# Design review: a minibinder against a CENP-V/GFA domain-containing protein

The starting design was a helical minibinder of 64 residues that set its first two helices against a CENP-V/GFA domain-containing protein. All structures and effects on binding described here were computed, and none was measured in the laboratory.

Target sequence: MSNGKSHSGKCFCGAVEIAVSGEPAAMGYCHCDSCREWSAGPVNAFSLWPPQAVHVTKGADHVSSYQRSATSVRKWCEICGGHLLTEHPLWGVTDVYAAIIPTLDFQPALHVNYENTVLHLRDGLPKQKDMPAEMGGSGTLLPD

Starting design: NPLETFYLLAEGALEAYKKYGGKYEGPMMYFLRVFGRRYLSKKEYKKEKKKFLKAIKEAKKELQ

Predicted structure:
């Protein structure tokens, strides 16, 4: 671990382990249909990291991937189906599911794609209708 | 070390810029801004942001 804090995560069966180092670039909730379809949960709690801070430390040969779009490469354990991370090479970050990093101090800053939500969360955080304007969205906030 | 994380984000952004051009510059700048404002001092962020923007400008010249 070259630079301070390190955290680990694993798939459901433990065959695949990952490590993240340093601080996440961003943390939040995504309410889009793709996240819900892929994860079978009502919302994705994301932590975004520099790609160079994310390493598969065990079971790399059991990691499968699927790329639905140019912006997202989803990865999971082929043995148990446990979801691990989504690479966003066009954005220069990797999304590791916050739920698989138990030692991460999860401090979400916002909700994105909130217009698609099936789970309203009145937590005082900004609710982006879609994405921040810098991310190509409208920049419109919806009511808490 | 927050400064090292910022450098890794900036390095990844420059690589993506060189590979894909400026198409996704907005998202790259967004993550640097969000991280920088949260974890770096105001003075440190301003300094490092200037360095990164200069590097992007140089990369743009190489793509011409």
């Amino acid at each position: 671990m070259s630079n301070g804090k390190s955290h680990s995560g694993k798939c459901f069966c433990g065959a695949v382990e990952i490590a993240v180092s340093g601080e996440p670039a961003a943390m939040g909730y995504c309410h889009c249909d793709s996240c819900r379809e892929w994860s079978a949960g009502p919302v994705n709690a994301f932590s975004l990291w520099p790609p160079q801070a994310v390493h598969v430390t065990k079971g790399a040969d059991h990691v499968s991937s699927y790329q639905r779009s140019a912006t997202s490469v989803r990865k999971w354990c082929e043995i148990c189906g446990g979801h691990l991370l989504t690479e966003h090479p066009l954005w220069g970050v990797t999304d590791v599911y916050a739920a698989i990093i138990p030692t991460l101090d999860f401090q979400p800053a916002l909700h994105v794609n909130y217009e698609n939500t099936v789970l309203h969360l009145r937590d005082g955080l900004p609710k982006q209708k879609d994405m921040p304007a810098e991310m190509g969205g409208s920049g419109t906030l919806l009511p808490d | 070390n927050p400064l090292e994380t910022f450098y890794l984000l900036a390095e990844g952004a420059l690589e993506a810029y060189k590979k894909y051009g400026g198409k996704y510059e907005g998202p790259m700048m967004y993550f640097l801004r969000v991280f920088g404002r949260r974890y770096l001092s105001k003075k440190e962020y301003k300094k490092e942001k200037k360095k990164f923007l200069k590097a992007i400008k140089e990369a743009k010249k190489e793509l011409q």

On the binder's first helix, T5, L8 and L9 gathered around target P50, with L8 also reaching target Q52 and L9 target A25. Binder Y20 and Y24 both leaned on target L90.

On the second helix, P27 and F31 met target W91 and M135, and F31 also reached target L48 and V93. Binder Y30 lay against target P132, E134 and M135, while R33 formed a salt bridge with that glutamate. Farther along, F35 covered target E23, P24 and A25, Y39 touched target E23, and R38 hydrogen-bonded to the backbone of target Q107.

Each mutant was made from the best design so far, called the reference, and compared with it.

## L9→V + E15→Q

Predicted affinity was lower for L9→V + E15→Q, and the starting design remained the reference. Binder L9 had rested on target A25 and P50, whereas E15 had no steady partner. The mutant could not be placed reliably. The shorter valine may have failed to reach that nonpolar patch, although neither change was tested alone.

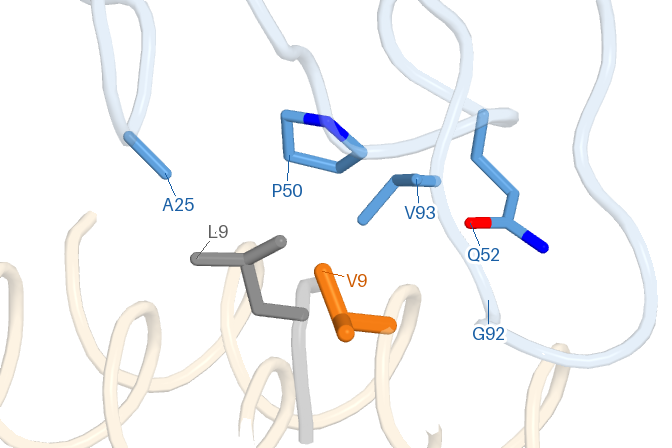
L9→V near target A25, P50 and V93, with the old side chain in gray, the new one in orange and target residues in blue. The close-ups each come from a single predicted structure, whose polar contacts are dashed; the description keeps to bonds found in a majority of the models.

## Y20→W

Y20→W left predicted affinity about the same and was not kept. Tryptophan lay against target L90 just as tyrosine had, which suggested that a larger ring had little more to gain there.

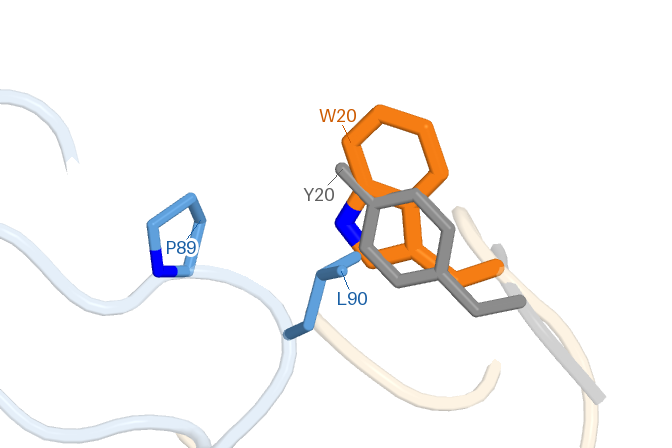
Y20→W beside target P89 and L90.

## Y30→F + F35→Y

With Y30→F + F35→Y, predicted affinity was lower, so the reference stood. The pair removed a hydroxyl from the ring near target P132, E134 and M135 and added one to the ring over target E23, P24 and A25. Either shift in polarity could have been unfavorable, and no dependable complex emerged to distinguish them.

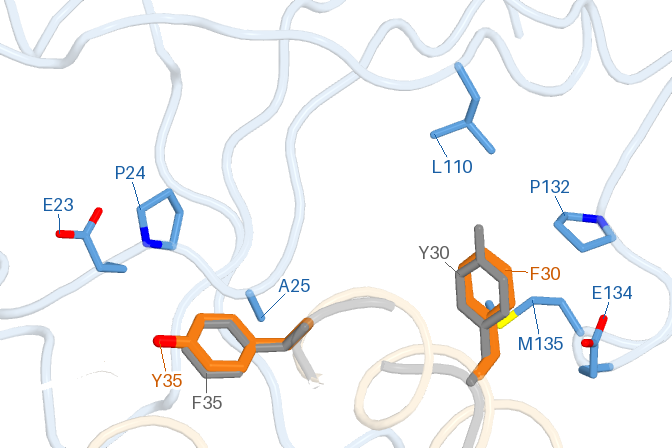
Y30→F + F35→Y with target E23, P24, A25, P132, E134 and M135.

## A16→V + F35→V

A16→V + F35→V gave higher predicted affinity and became the reference. Binder position 16 only grazed target P89 and L90, before and after. V35 kept the contact with target A25 but gave up those with E23 and P24.

Elsewhere, binder T5 and Y39 gained hydrogen bonds to the backbones of target E23 and P24, respectively, and the backbone of binder L8 gained one to target Q52. Binder F31 lost touch with target W91. Removing a bulky ring may have let the helices settle into better hydrogen-bonding positions, but the credit belonged to the pair.

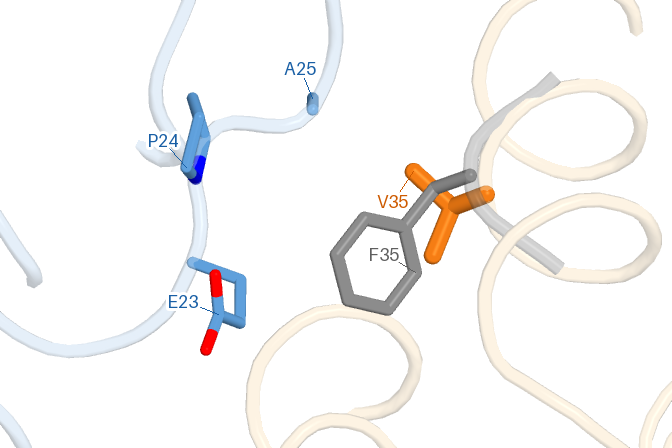
F35→V next to target E23, P24 and A25.

## Y24→N + P27→A

Predicted affinity was much lower after Y24→N + P27→A, and the pair was dropped. In the reference, Y24 had touched target L90, and P27 had touched target W91 and M135. The mutant had no trustworthy placement. Both changes reduced the nonpolar surface offered to these residues, a plausible cost that could not be assigned to either one.

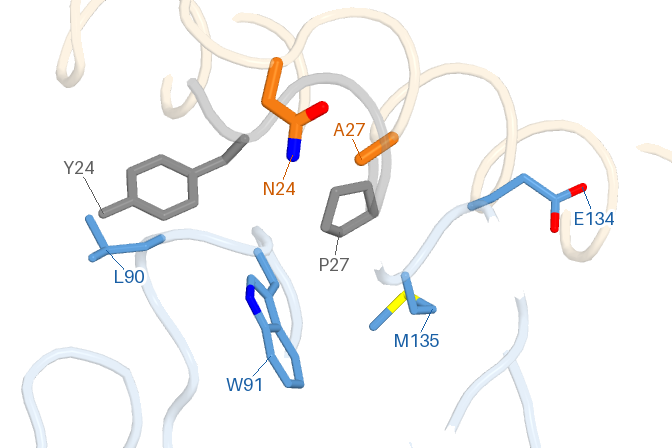
Y24→N + P27→A, laid onto the reference pose, near target L90, W91 and M135.

## F31→E

F31→E made predicted affinity much lower and was rejected. The phenylalanine had sat among target L48, V93 and M135, and with glutamate the binder's position became uncertain. A carboxylate is costly to remove from water, and these hydrophobic neighbors probably offered nothing in return.

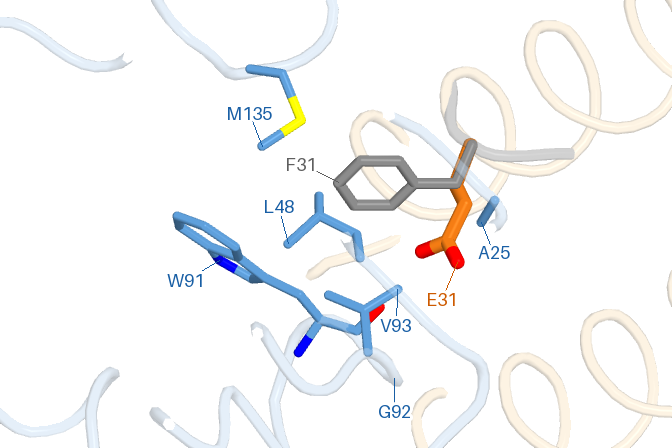
F31→E, superimposed on the reference pose, among target L48, W91, V93 and M135.

## R33→H

For R33→H, predicted affinity was much lower, and arginine stayed. It had formed the salt bridge with target E134, and no clear binding arrangement was found without it. Histidine is shorter and mostly uncharged at neutral pH, so it likely supplied neither the reach nor the charge for that pairing.

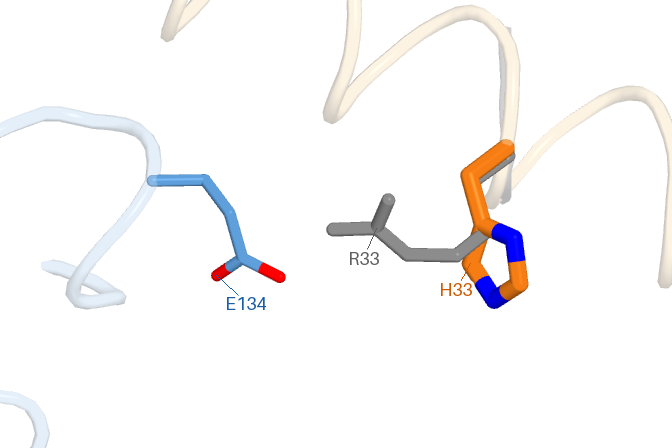
R33→H, laid onto the reference pose, opposite target E134.

## Y24→V

Predicted affinity was essentially unchanged by Y24→V, which was not adopted. Valine lost the tyrosine's contact with target L90, while binder F31 regained contact with target W91. The ring at position 24 thus appeared dispensable, perhaps because one contact offset the other. Its loss alone seemed unlikely to explain the earlier result for Y24→N + P27→A.

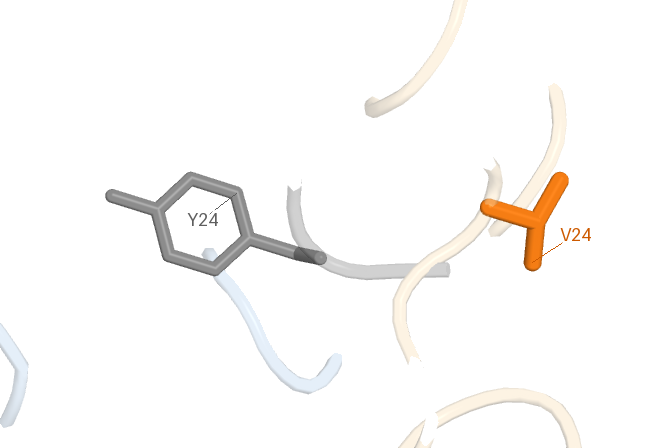
Y24→V, with the old binder laid onto the new pose and no target residue close enough to draw.

## N1→T + Y30→F

N1→T + Y30→F had lower predicted affinity and was set aside. Binder N1 had touched target N3, and Y30 had covered target P132, E134 and M135; the mutant's contacts could not be read with confidence. Both mutants carrying Y30→F had now lost ground, hinting that the hydroxyl mattered, though each included another change.

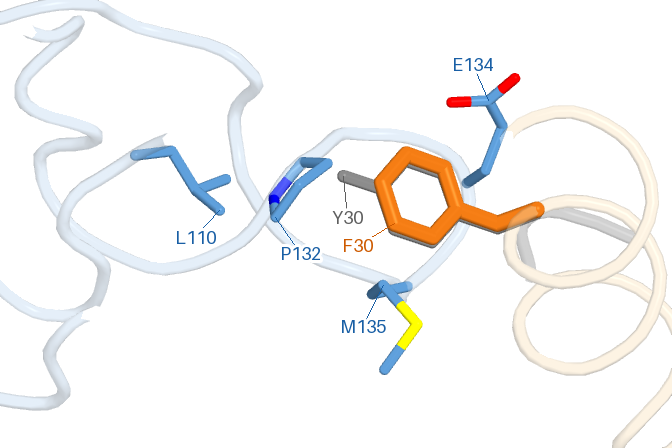
Y30→F with target L110, P132, E134 and M135.

## G26→S + F31→L

Much lower predicted affinity followed G26→S + F31→L, leaving the reference in place. Binder G26 had only brushed target E134, while F31 had occupied the patch formed by target L48, V93 and M135. No convincing pose was obtained. Serine might have crowded a close approach, or leucine might have covered too little of the patch.

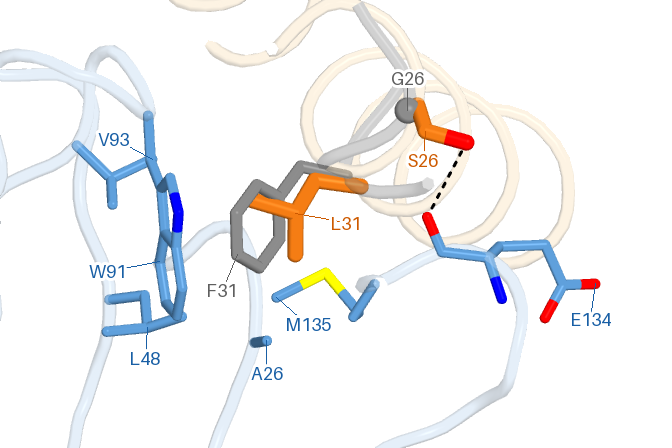
G26→S + F31→L near target L48, W91, V93, E134 and M135.

## F31→I + R33→K

Predicted affinity came out lower for F31→I + R33→K, and neither change was kept. Isoleucine preserved the hydrophobic character facing target L48, V93 and M135, and lysine preserved the charge facing target E134, yet the docking was unreliable. Shape and reach therefore seemed to matter at one or both positions.

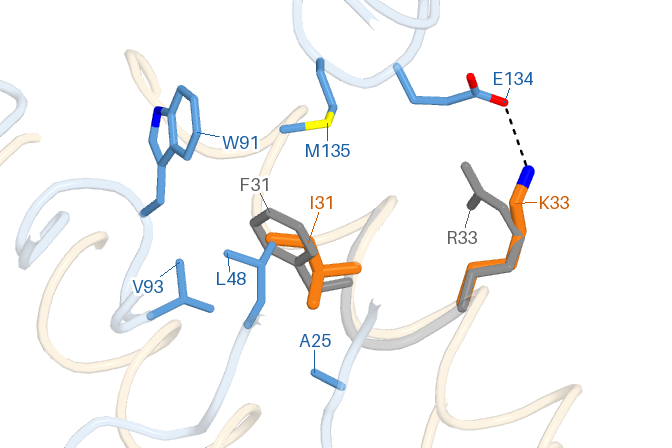
F31→I + R33→K with target L48, V93, E134 and M135.

## G12→S

With G12→S, predicted affinity was higher, and this mutant became the reference. Glycine had made only glancing contact with target Q52. Serine rested against target G92 and hydrogen-bonded to its backbone. A target glycine leaves its backbone accessible, and the small hydroxyl-bearing side chain apparently fitted the gap while supplying a polar partner.

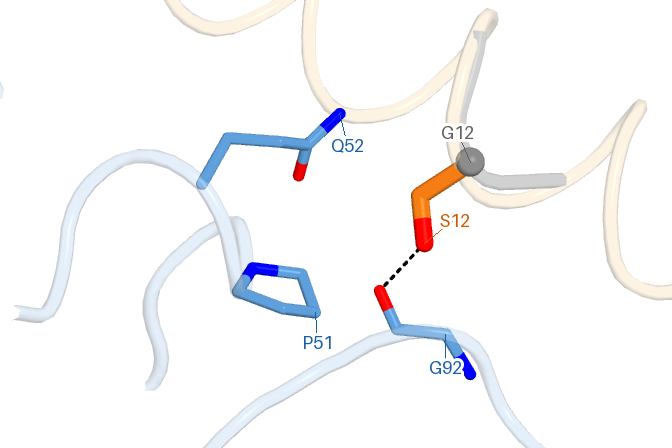
G12→S beside target P51, Q52 and G92.

## S12→D + R33→L

S12→D + R33→L showed much lower predicted affinity and was discarded. It replaced both the serine bonded to target G92 and the arginine paired with target E134, and the binder found no well-defined position. Given R33→H, losing the salt bridge might have been enough. Aspartate could also have been unwelcome, since it would bring a charge close to the target backbone.

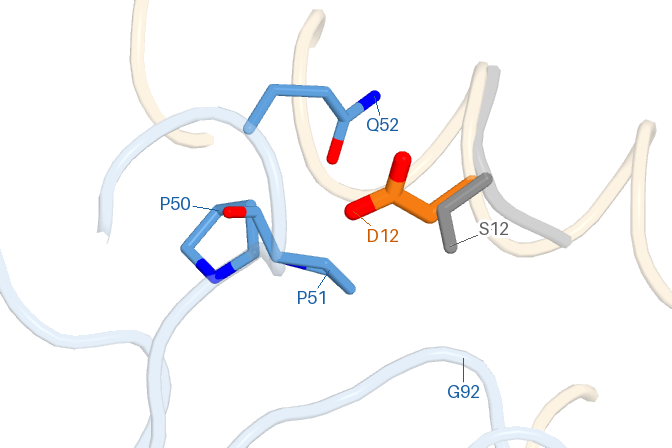
S12→D, laid onto the reference pose, near target P50, P51, Q52 and G92.

## L9→D

Predicted affinity was much lower with L9→D, so leucine was retained. The mutant's placement was uncertain, but leucine's partners, target A25 and P50, had no side chains able to stabilize a charge. Together with the earlier mutant containing L9→V, this suggested a need for a nonpolar side chain of sufficient length.

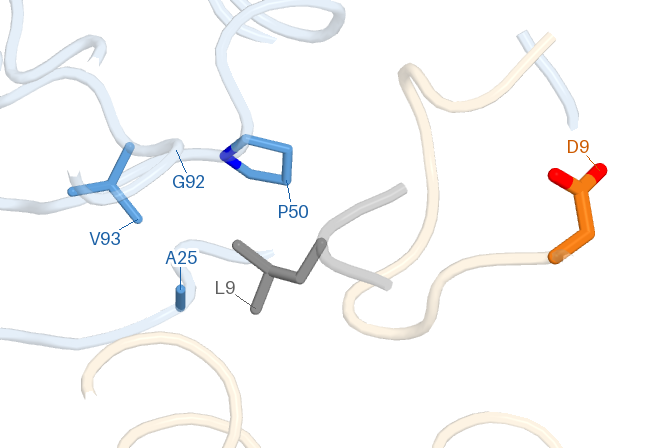
L9→D, superimposed on the reference pose, with target A25, P50, G92 and V93.

## L8→F + S12→T

L8→F + S12→T resulted in much lower predicted affinity and was not carried forward. Binder L8 had fitted against target P50 and Q52, with S12 one helical turn away against target G92. Both changes added bulk to this stretch, so crowding was a reasonable explanation, although there was no reliable structure to confirm it.

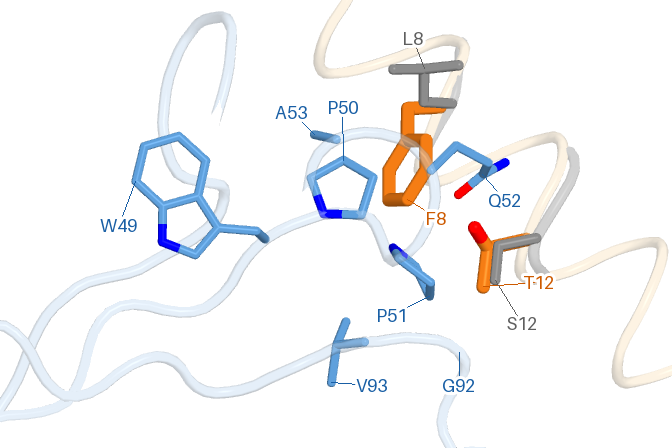
L8→F + S12→T, laid onto the reference pose, near target P50, P51, Q52 and G92.

## P27→A + M28→H

Predicted affinity was much higher for P27→A + M28→H, which became the reference. Alanine kept the proline's contacts with target W91 and M135. Where methionine had scarcely reached target W91, histidine lay against it and hydrogen-bonded to the backbone of target L90. Binder P2 also gained contact with target E23, and S12 moved its hydrogen bond from the backbone of target G92 to target Q52.

Histidine offers both a flat ring and a hydrogen-bond donor, which plausibly suited this site, and alanine may have favored a more regular helix. Neither was tested alone. The result did show that A27 could be accommodated, despite the outcome when it accompanied Y24→N.

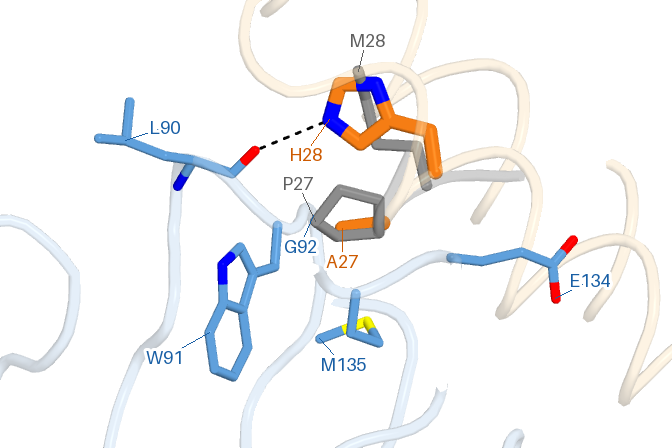
P27→A + M28→H with target L90, W91 and M135.

## L8→Q + R33→N

L8→Q + R33→N had lower predicted affinity, and the reference was unchanged. Glutamine preserved the leucine's contacts with target P50 and Q52, including the hydrogen bond made through the binder backbone. Asparagine hardly reached target E134, and the salt bridge disappeared. That loss was the likelier cause, in line with the other changes at position 33, though a cost from Q8 was not excluded.

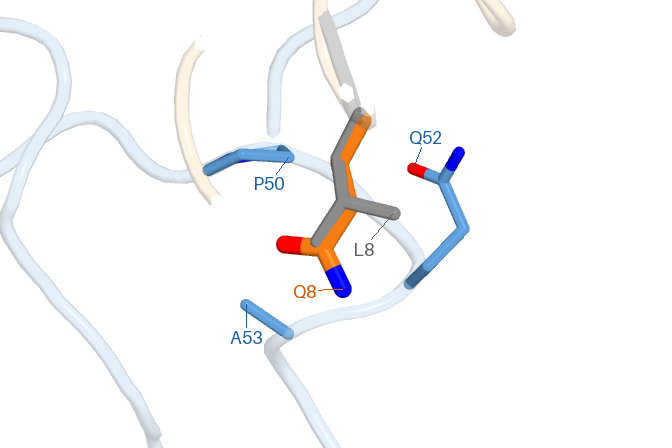
L8→Q beside target P50, Q52 and A53.

## F31→L + E58→K

Predicted affinity held roughly level with F31→L + E58→K, and the pair was not adopted. Leucine kept contact with target V93 but lost target L48 and M135, while a hydrogen bond appeared between the backbones of binder A27 and target E134. Position 58, on the binder's third helix, had no steady target contact in either form.

The contrast with G26→S + F31→L could have meant that S26 caused the earlier drop, or that the newer interface was better able to tolerate leucine.

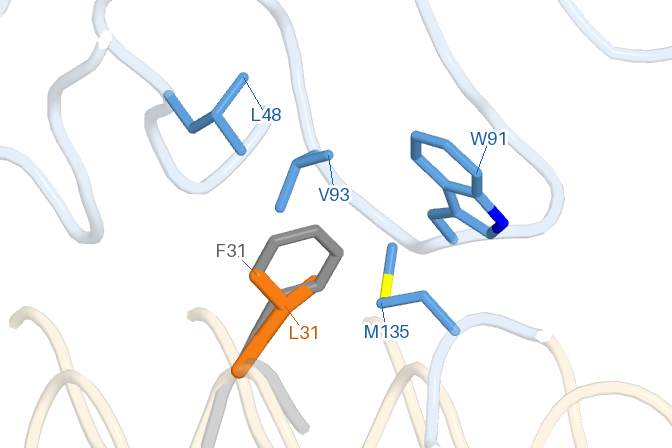
F31→L among target L48, W91, V93 and M135.

## The resulting design

The best design overall carried G12→S + A16→V + P27→A + M28→H + F35→V. Its predicted affinity was much higher than that of the starting design, and its interface was modelled with confidence.

Final design: NPLETFYLLAESALEVYKKYGGKYEGAHMYFLRVVGRRYLSKKEYKKEKKKFLKAIKEAKKELQ

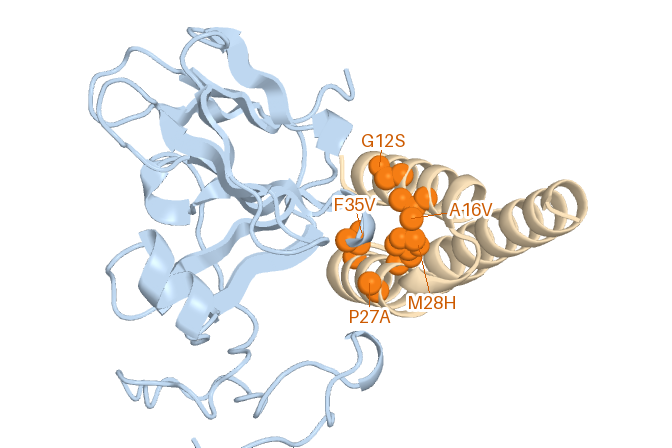
The whole final complex, with the target in pale blue, the binder in pale orange and side chains that differ from the start as orange spheres.

## What this target wants from a binder

The predictions favored nonpolar side chains on the target's nonpolar patches: binder L9 against target A25 and P50, L8 beside it on target P50 and Q52, and F31 against target L48, V93 and M135. Leucine was tolerated at position 31 in one setting only. They also favored arginine at binder position 33, paired with target E134, since every mutant that replaced it had lower predicted affinity. Tyrosine at position 30 seemed preferable, on less direct evidence.

The predicted gains came with new hydrogen bonds, often to the target backbone. The favored residues were a small serine at binder position 12, near target Q52 and G92; A27 together with H28, near target L90 and W91; and V16 together with V35, against target L90 and A25, respectively. Binder positions 20 and 24 were more forgiving, accepting tryptophan and valine, respectively.

The predictions argued most clearly against acidic side chains at binder positions 9 and 31 and against giving up R33. Added bulk at positions 8 and 12, or a charge at 12, also looked risky, although those changes were seen only in pairs.